Changing a minibinder against a bacterial toxin

The target is a toxin from Gammaproteobacteria, or possibly one domain of it: MVANTLVLKPRAEQDLERIFEYSYTEFGWQQAQQYISDLDQTFQTLAASTDLAINYDHVRPGLKAFPVGAHIVFFRATDTGIEVIRVLHQSMDYPRHV

The starting binder is a minibinder of 81 residues: SVLREFRKLSPAAQRQFLREYEEFQAEGAGPYGNPSDEEIAEFLRHARDMEGWSPEQRRVVLRVLFAMQAEAKRRAAERAR

Computed backbone of the complex, before any changes:
């Protein structure tokens, strides 16, 4: 069985911290926990099957994207899994932030 | 109680909690004093809710929760001055 790895780049980690803090402050633990849990499940799924993602090579070679809730996960495939670069709100101008 | 909540974690989760909590205290505990049993028990319940999560996601959430708790204690100390 091949283990799939998940790496969060520093900016992606900061993105998740902001998302969780906002959700926790505005909606409480249950909604915030569920939203981050959904993101975690998505990251694990993508690490096992990067073909599910949208190709964003026109922005940056190797870049992939996948929508989750109100956000889009920007990542790249690695030999053993994925590396998450950013998690941005769907309203943001993605080329400026990836 | 703290012991009751701690015992609900699997042995692997117990070791991870102790490691994470020591790390978070080194990063942000500062001059705020020791946490209450109630605060520790709440932190343990959050950690239990994330059992089975990836280490990366779990660390992000727990770090934010610890930072929010430390900030709340800091603000309370400032009002008491």
């Amino acid at each position: 069985m091949v283990a799939n790895t998940l790496v969060l780049k520093p900016r992606a980690e900061q993105d998740l911290e902001r998302i969780f803090e906002y959700s926790y402050t505005e909606f409480g633990w249950q909604q915030a926990q569920q939203y981050i849990s959904d993101l975690d499940q998505t990251f694990q799924t993508l690490a096992a099957s990067t073909d599910l993602a949208i190709n964003y090579d026109h922005v940056r070679p190797g870049l992939k994207a996948f929508p989750v809730g109100a956000h889009i996960v920007f990542f790249r495939a690695t030999d053993t899994g994925i590396e998450v670069i950013r998690v941005l709100h769907q309203s943001m101008d993605y080329p400026r932030h990836v | 109680s703290v012991l009751r909540e701690f015992r609900k974690l699997s042995p692997a989760a117990q070791r991870q909690f102790l490691r994470e909590y020591e790390e978070f205290q080194a990063e942000g505990a500062g001059p705020y004093g020791n946490p209450s049993d109630e605060e520790i028990a709440e932190f343990l319940r959050h950690a239990r809710d994330m059992e089975g999560w990836s280490p990366e996601q779990r660390r992000v959430v727990l770090r934010v929760l610890f930072a929010m708790q430390a900030e709340a204690k800091r603000r309370a100390a400032e009002r008491a001055r």

Every structure here is computed, and every gain or loss in binding reflects a prediction model's assessment of the interface rather than a measurement.

We begin with two changes in the binder's fourth helix, Glu56Leu and Arg59His. Glu56 rests against the target's Leu8, and Arg59 forms a salt bridge with its Glu13. Predicted affinity decreases, and the model cannot place the binder with confidence. Losing the salt bridge is a plausible cause, though either change could be responsible.

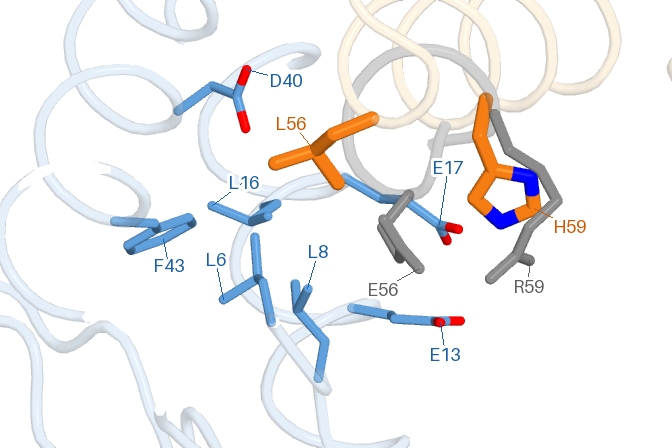
Glu56Leu and Arg59His near the target's Leu8 and Glu13, with old side chains in gray, new ones in orange and target residues in blue. In every panel, a dashed line is a polar contact in that particular model; the text follows the consensus of the predictions, so the two can differ.

Returning to the starting sequence, we try Trp53Tyr with Glu56Phe. Trp53, in the loop before the fourth helix, lies across the target's Gln33, Ile36 and Ser37, while Glu56 touches Leu8. The pair is predicted to destabilize the complex severely. No reliable structure emerges, so we can only suspect that tyrosine covers too little surface or that phenylalanine is too bulky.

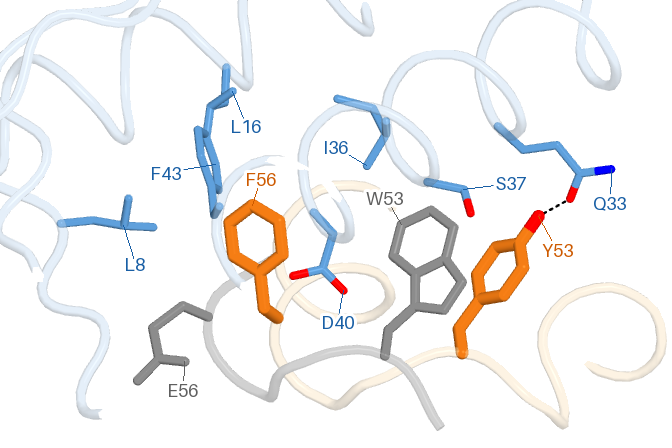
Trp53Tyr and Glu56Phe with the target's Leu8, Gln33, Ile36 and Ser37.

Next comes Arg63Lys, also in the fourth helix, where the arginine pairs with the target's Glu13 and Glu17. This variant ranks higher and becomes the parent sequence. Lysine lies against Glu17 and keeps that salt bridge alone, while the binder's Gln57 gains a hydrogen bond to the backbone of the target's Ile36. Perhaps the slimmer side chain lets the helix settle better while preserving its positive charge.

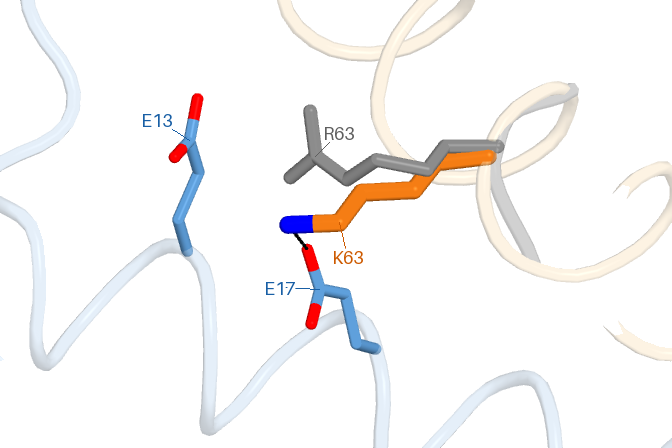
Arg63Lys beside the target's Glu13 and Glu17.

The following round makes the change Glu56Asp. In the parent sequence, this glutamate touches Leu6 and Leu8 on a target strand. Predicted binding is much weaker. Aspartate keeps only Leu8 and sits close to the target's Glu13, and the backbone hydrogen bond made by the binder's Gln57 disappears. Shortening the side chain probably both sacrifices packing and brings two negative charges together.

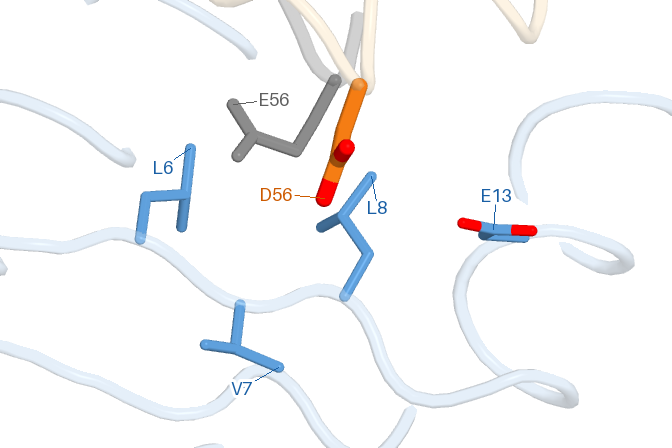
Glu56Asp among the target's Leu6, Leu8 and Glu13.

Farther along the same helix we try Leu65Met. The leucine nestles against three aromatic target residues, Phe20, Tyr24 and Trp29. The change is expected to reduce affinity sharply, and the binder's position becomes uncertain. Methionine is also hydrophobic, so this patch may need the branched shape of leucine.

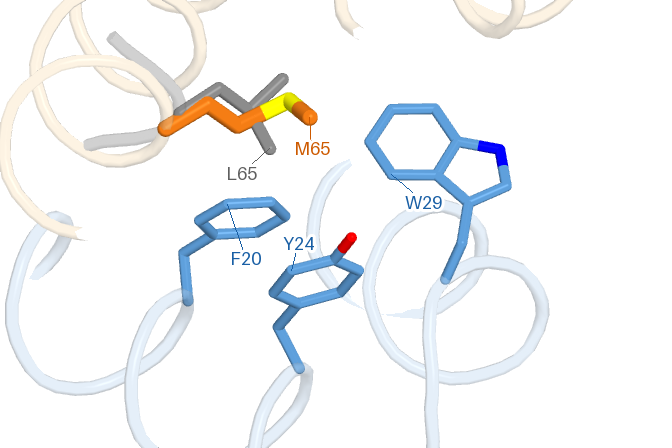
Leu65Met facing the target's Phe20, Tyr24 and Trp29.

Now we combine Val60Ile and Val64Arg, both in the fourth helix. Val60 contacts the target's Leu16 and Glu17, and Val64 its Glu17, Phe20 and Glu21. The variant ranks lower than the parent sequence. Ile60 additionally reaches Glu13, Arg64 adds a salt bridge to Glu21, and the binder's His46 gains a hydrogen bond to the target's Trp29. However, the binder loses its contact with Leu6 and its links from Gln57 and Val61 to Ile36. The larger side chains may shift the helix, but we cannot separate their effects.

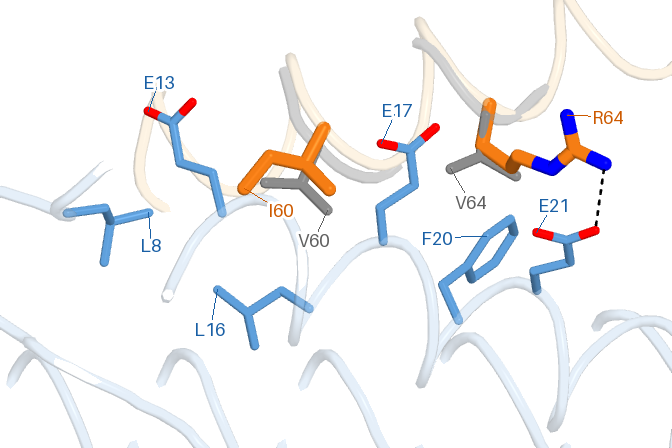
Val60Ile and Val64Arg along the target's Glu13, Leu16, Glu17, Phe20 and Glu21.

Val60Leu then replaces only the valine that meets the target's Leu16 and Glu17. Predicted affinity decreases steeply, and the model finds no convincing arrangement. Given the previous round, space here seems too limited for a larger side chain.

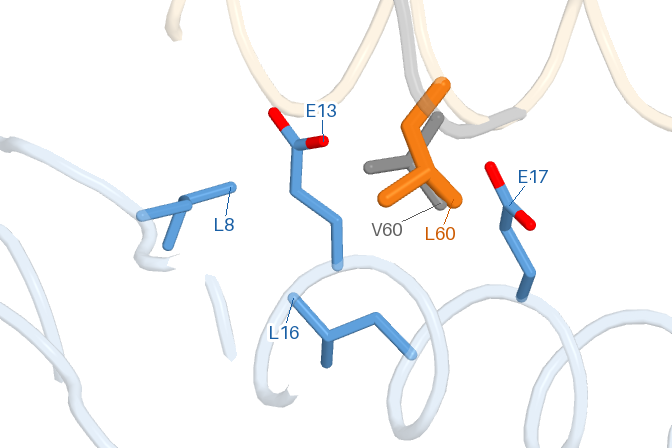
Val60Leu near the target's Leu16 and Glu17.

With Val64Met, we change the valine lying against the target's Glu17, Phe20 and Glu21. Predicted binding is weaker. Methionine touches the same residues, and the binder's Val60 picks up the target's Glu13, but Val61 loses Ile36. The added length finds no new partner and may nudge the helix out of place.

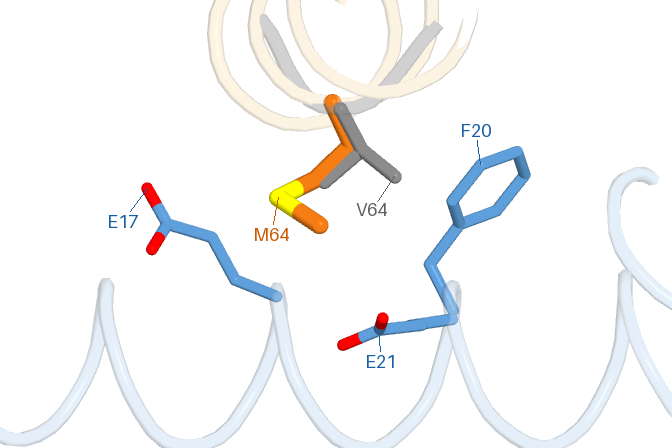
Val64Met against the target's Glu17, Phe20 and Glu21.

Leu65Gln revisits the leucine facing the target's Phe20, Tyr24 and Trp29. It is predicted to destabilize the complex greatly, and there is no dependable structure to inspect. Glutamine, like methionine, lacks leucine's compact hydrophobic branch, and its polar amide is probably ill suited to these rings.

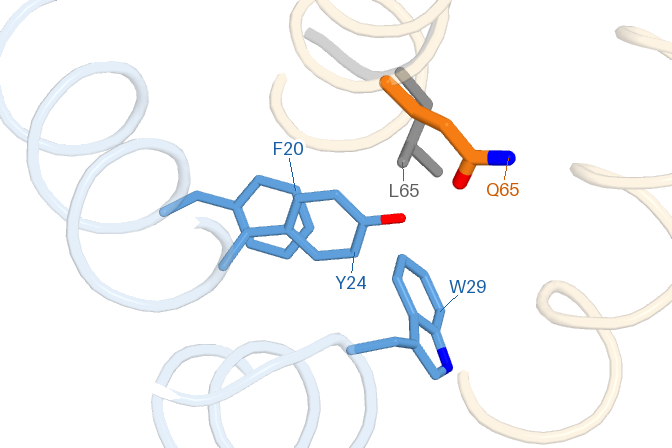
Leu65Gln with the target's Phe20, Tyr24 and Trp29.

We next pair His46Tyr with Val64Ile. His46, in the binder's third helix, leans on the target's Trp29, while Val64 meets Glu17, Phe20 and Glu21. This combination ranks far lower. The binder cannot be placed reliably, and this round alone does not say which change matters.

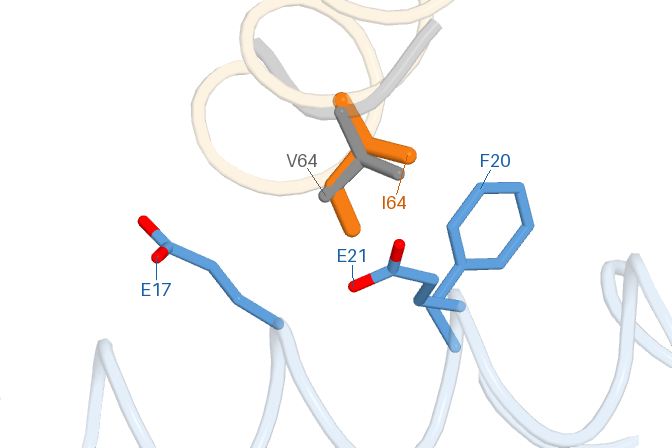
Val64Ile, with the variant laid onto the earlier design's pose, beside the target's Glu17, Phe20 and Glu21.

Then we take Val64Ile by itself, at the same site against the target's Glu17, Phe20 and Glu21. Again predicted binding is much weaker, with an uncertain binding mode. Isoleucine is thus enough to produce such a loss, which leaves the effect of Tyr46 unknown. Its extra bulk close to the backbone may be hard to accommodate.

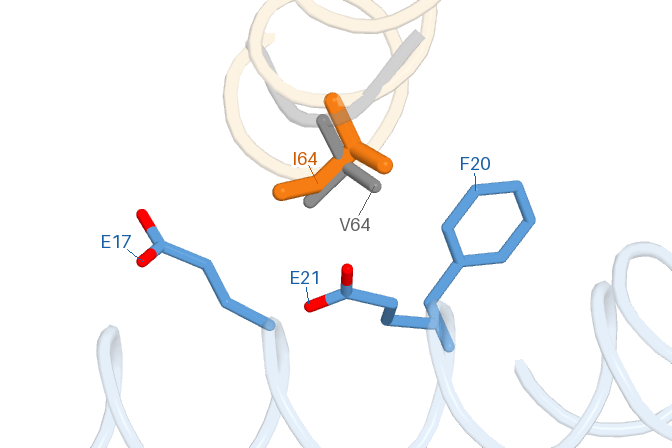
Val64Ile alone, with the target's Glu17, Phe20 and Glu21.

Val61Ile enlarges a fourth-helix valine tucked among the target's Phe20, Trp29 and Ile36. We see a large decrease in predicted affinity. Isoleucine loses Trp29, the binder's Val60 trades Leu16 and Glu17 for Glu13, and its Glu56 ends up near that same negatively charged Glu13. One extra methyl group appears to displace the helix.

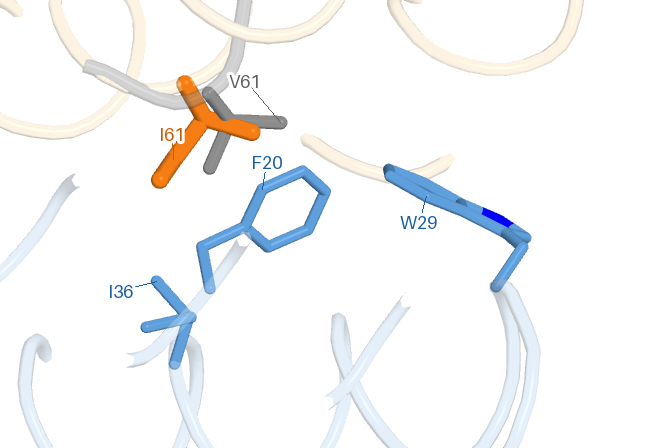
Val61Ile among the target's Phe20, Trp29 and Ile36.

In the third helix we try Asp49Phe. The aspartate both touches the target's Trp29 and forms a hydrogen bond with it. The variant ranks far below the parent sequence, and the model is unsure where it sits. Phenylalanine cannot make that hydrogen bond, which this version of the binder may depend on.

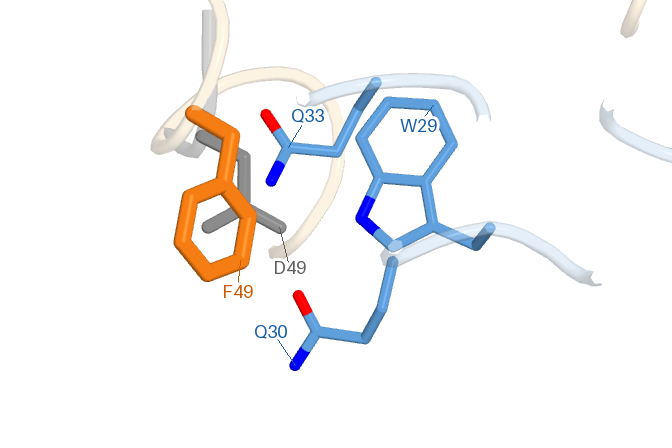
Asp49Phe near the target's Trp29, Gln30 and Gln33.

Gln57Leu takes us to the early part of the fourth helix. The glutamine lies against the target's Asp40 and Phe43 and donates a hydrogen bond to the backbone of Ile36. This change is expected to enhance affinity, and it joins Lys63 in the parent sequence. Leucine gives up the hydrogen bond but packs against Ile36 as well as Asp40 and Phe43. The site is largely hydrophobic, so burying a nonpolar side chain probably more than repays the loss.

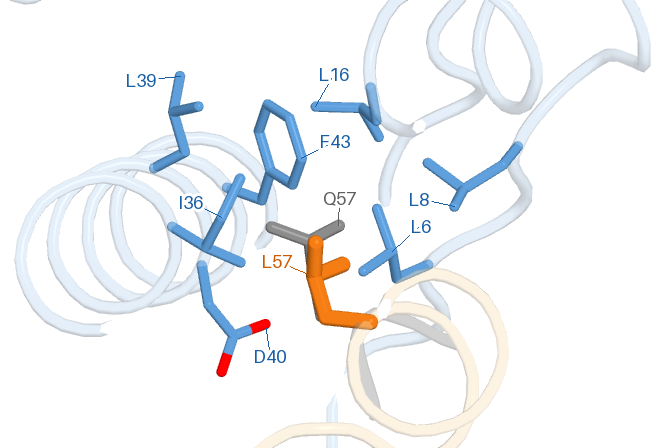
Gln57Leu surrounded by target residues including Leu16, Ile36, Asp40 and Phe43.

On this background, Val61Phe puts a ring in place of the valine between the target's Phe20, Trp29 and Ile36. Predicted binding becomes far weaker. Like isoleucine, phenylalanine keeps Phe20 and Ile36 but loses Trp29, and the binder's Glu56 slips away from the target's Leu6. Both results suggest a pocket sized for valine.

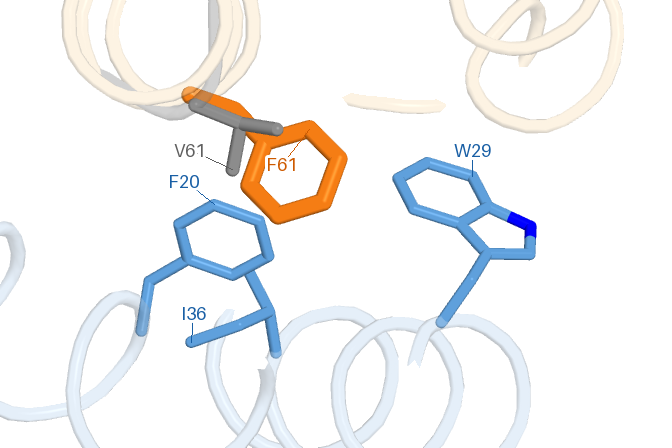
Val61Phe with the target's Phe20, Trp29 and Ile36.

We try Asp49Phe again, now with Leu57 present. Here the aspartate rests on the target's Trp29 and forms hydrogen bonds with both Trp29 and Gln30. Predicted affinity is essentially unchanged, and the parent sequence keeps Asp49. Phenylalanine touches Trp29 without either hydrogen bond, and the binder's Met50 loses its contact with that ring. Leu57 may anchor the binder well enough to tolerate a change that was costly before.

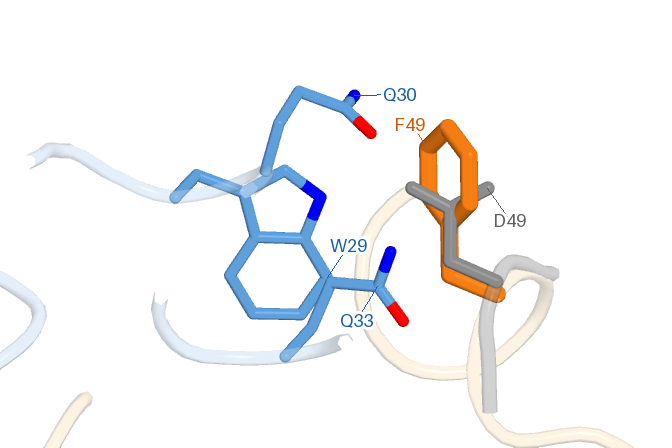
Asp49Phe in the Leu57 background, beside the target's Trp29, Gln30 and Gln33.

Now Pro35Phe is combined with Val64Arg. Pro35 sits in a binder loop with no consistent target contact, and Val64 faces the target's Glu17, Phe20 and Glu21. Together they are predicted to stabilize the complex greatly, and both are kept. Arg64 lies along Glu17 and Phe20 and forms a salt bridge with Glu21, while Phe35 still makes no regular contact. The binder's His46 gains a hydrogen bond to Trp29, Val60 reaches Glu13 and Met68 reaches Phe20, although Lys63 lets go of Glu17 and Leu65 of Tyr24. Arginine offers a complementary charge that methionine and isoleucine lack. Yet it also appeared in a lower-ranked variant, with Ile60 and Gln57, and Phe35 could act indirectly, so neither change can take the credit alone.

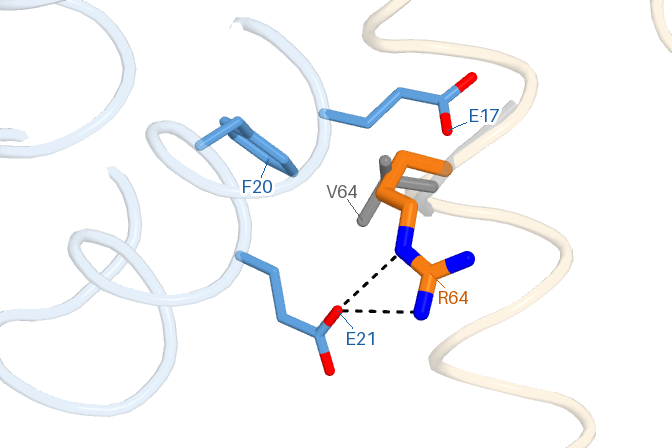
Val64Arg with the target's Glu17, Phe20 and Glu21.

The best design overall carries Pro35Phe, Gln57Leu, Arg63Lys and Val64Arg, and ranks far above the start, with a confidently predicted interface: SVLREFRKLSPAAQRQFLREYEEFQAEGAGPYGNFSDEEIAEFLRHARDMEGWSPELRRVVLKRLFAMQAEAKRRAAERAR

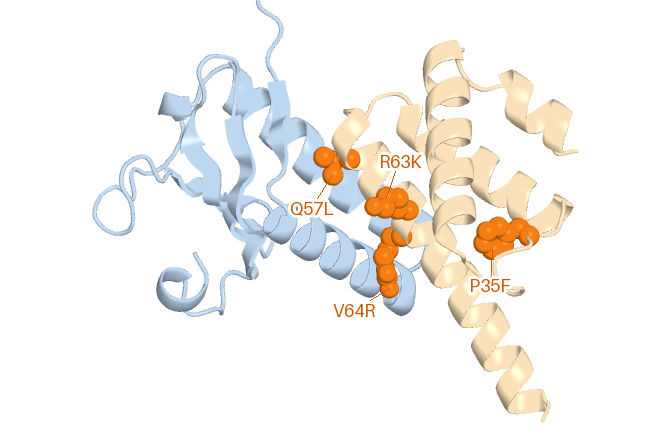
The whole final complex, with the target in pale blue, the binder in pale orange and side chains that differ from the start as orange spheres.

What does this target want? The predictions favor a binder helix with closely fitted hydrophobic side chains: leucine at 57 against the target's Leu16, Ile36, Asp40 and Phe43, small valines at 60 and 61, and leucine at 65 against Phe20 and Trp29. Beside these, they favor positive charge facing the target's glutamates, with Arg59 at Glu13 and, in the best combination, Arg64 at Glu21. Lysine is preferred to arginine at 63, although it ends without a steady contact.

Around this core, the best model keeps the binder's His46, Asp49 and Met50 on the target's Trp29, Trp53 across Gln33, Ile36 and Ser37, Ser54 hydrogen-bonded to Asp40, Glu56 on Leu6 and Leu8, and Met68 on Phe20, Glu21 and Tyr24. The predictions argue against enlarging the binder's 60 or 61, using isoleucine or methionine at 64, putting methionine or glutamine at 65, and shortening 56 to an aspartate near the target's Glu13. They also suggest judging each change in context, since the same replacement can be costly in one parent sequence and neutral in another.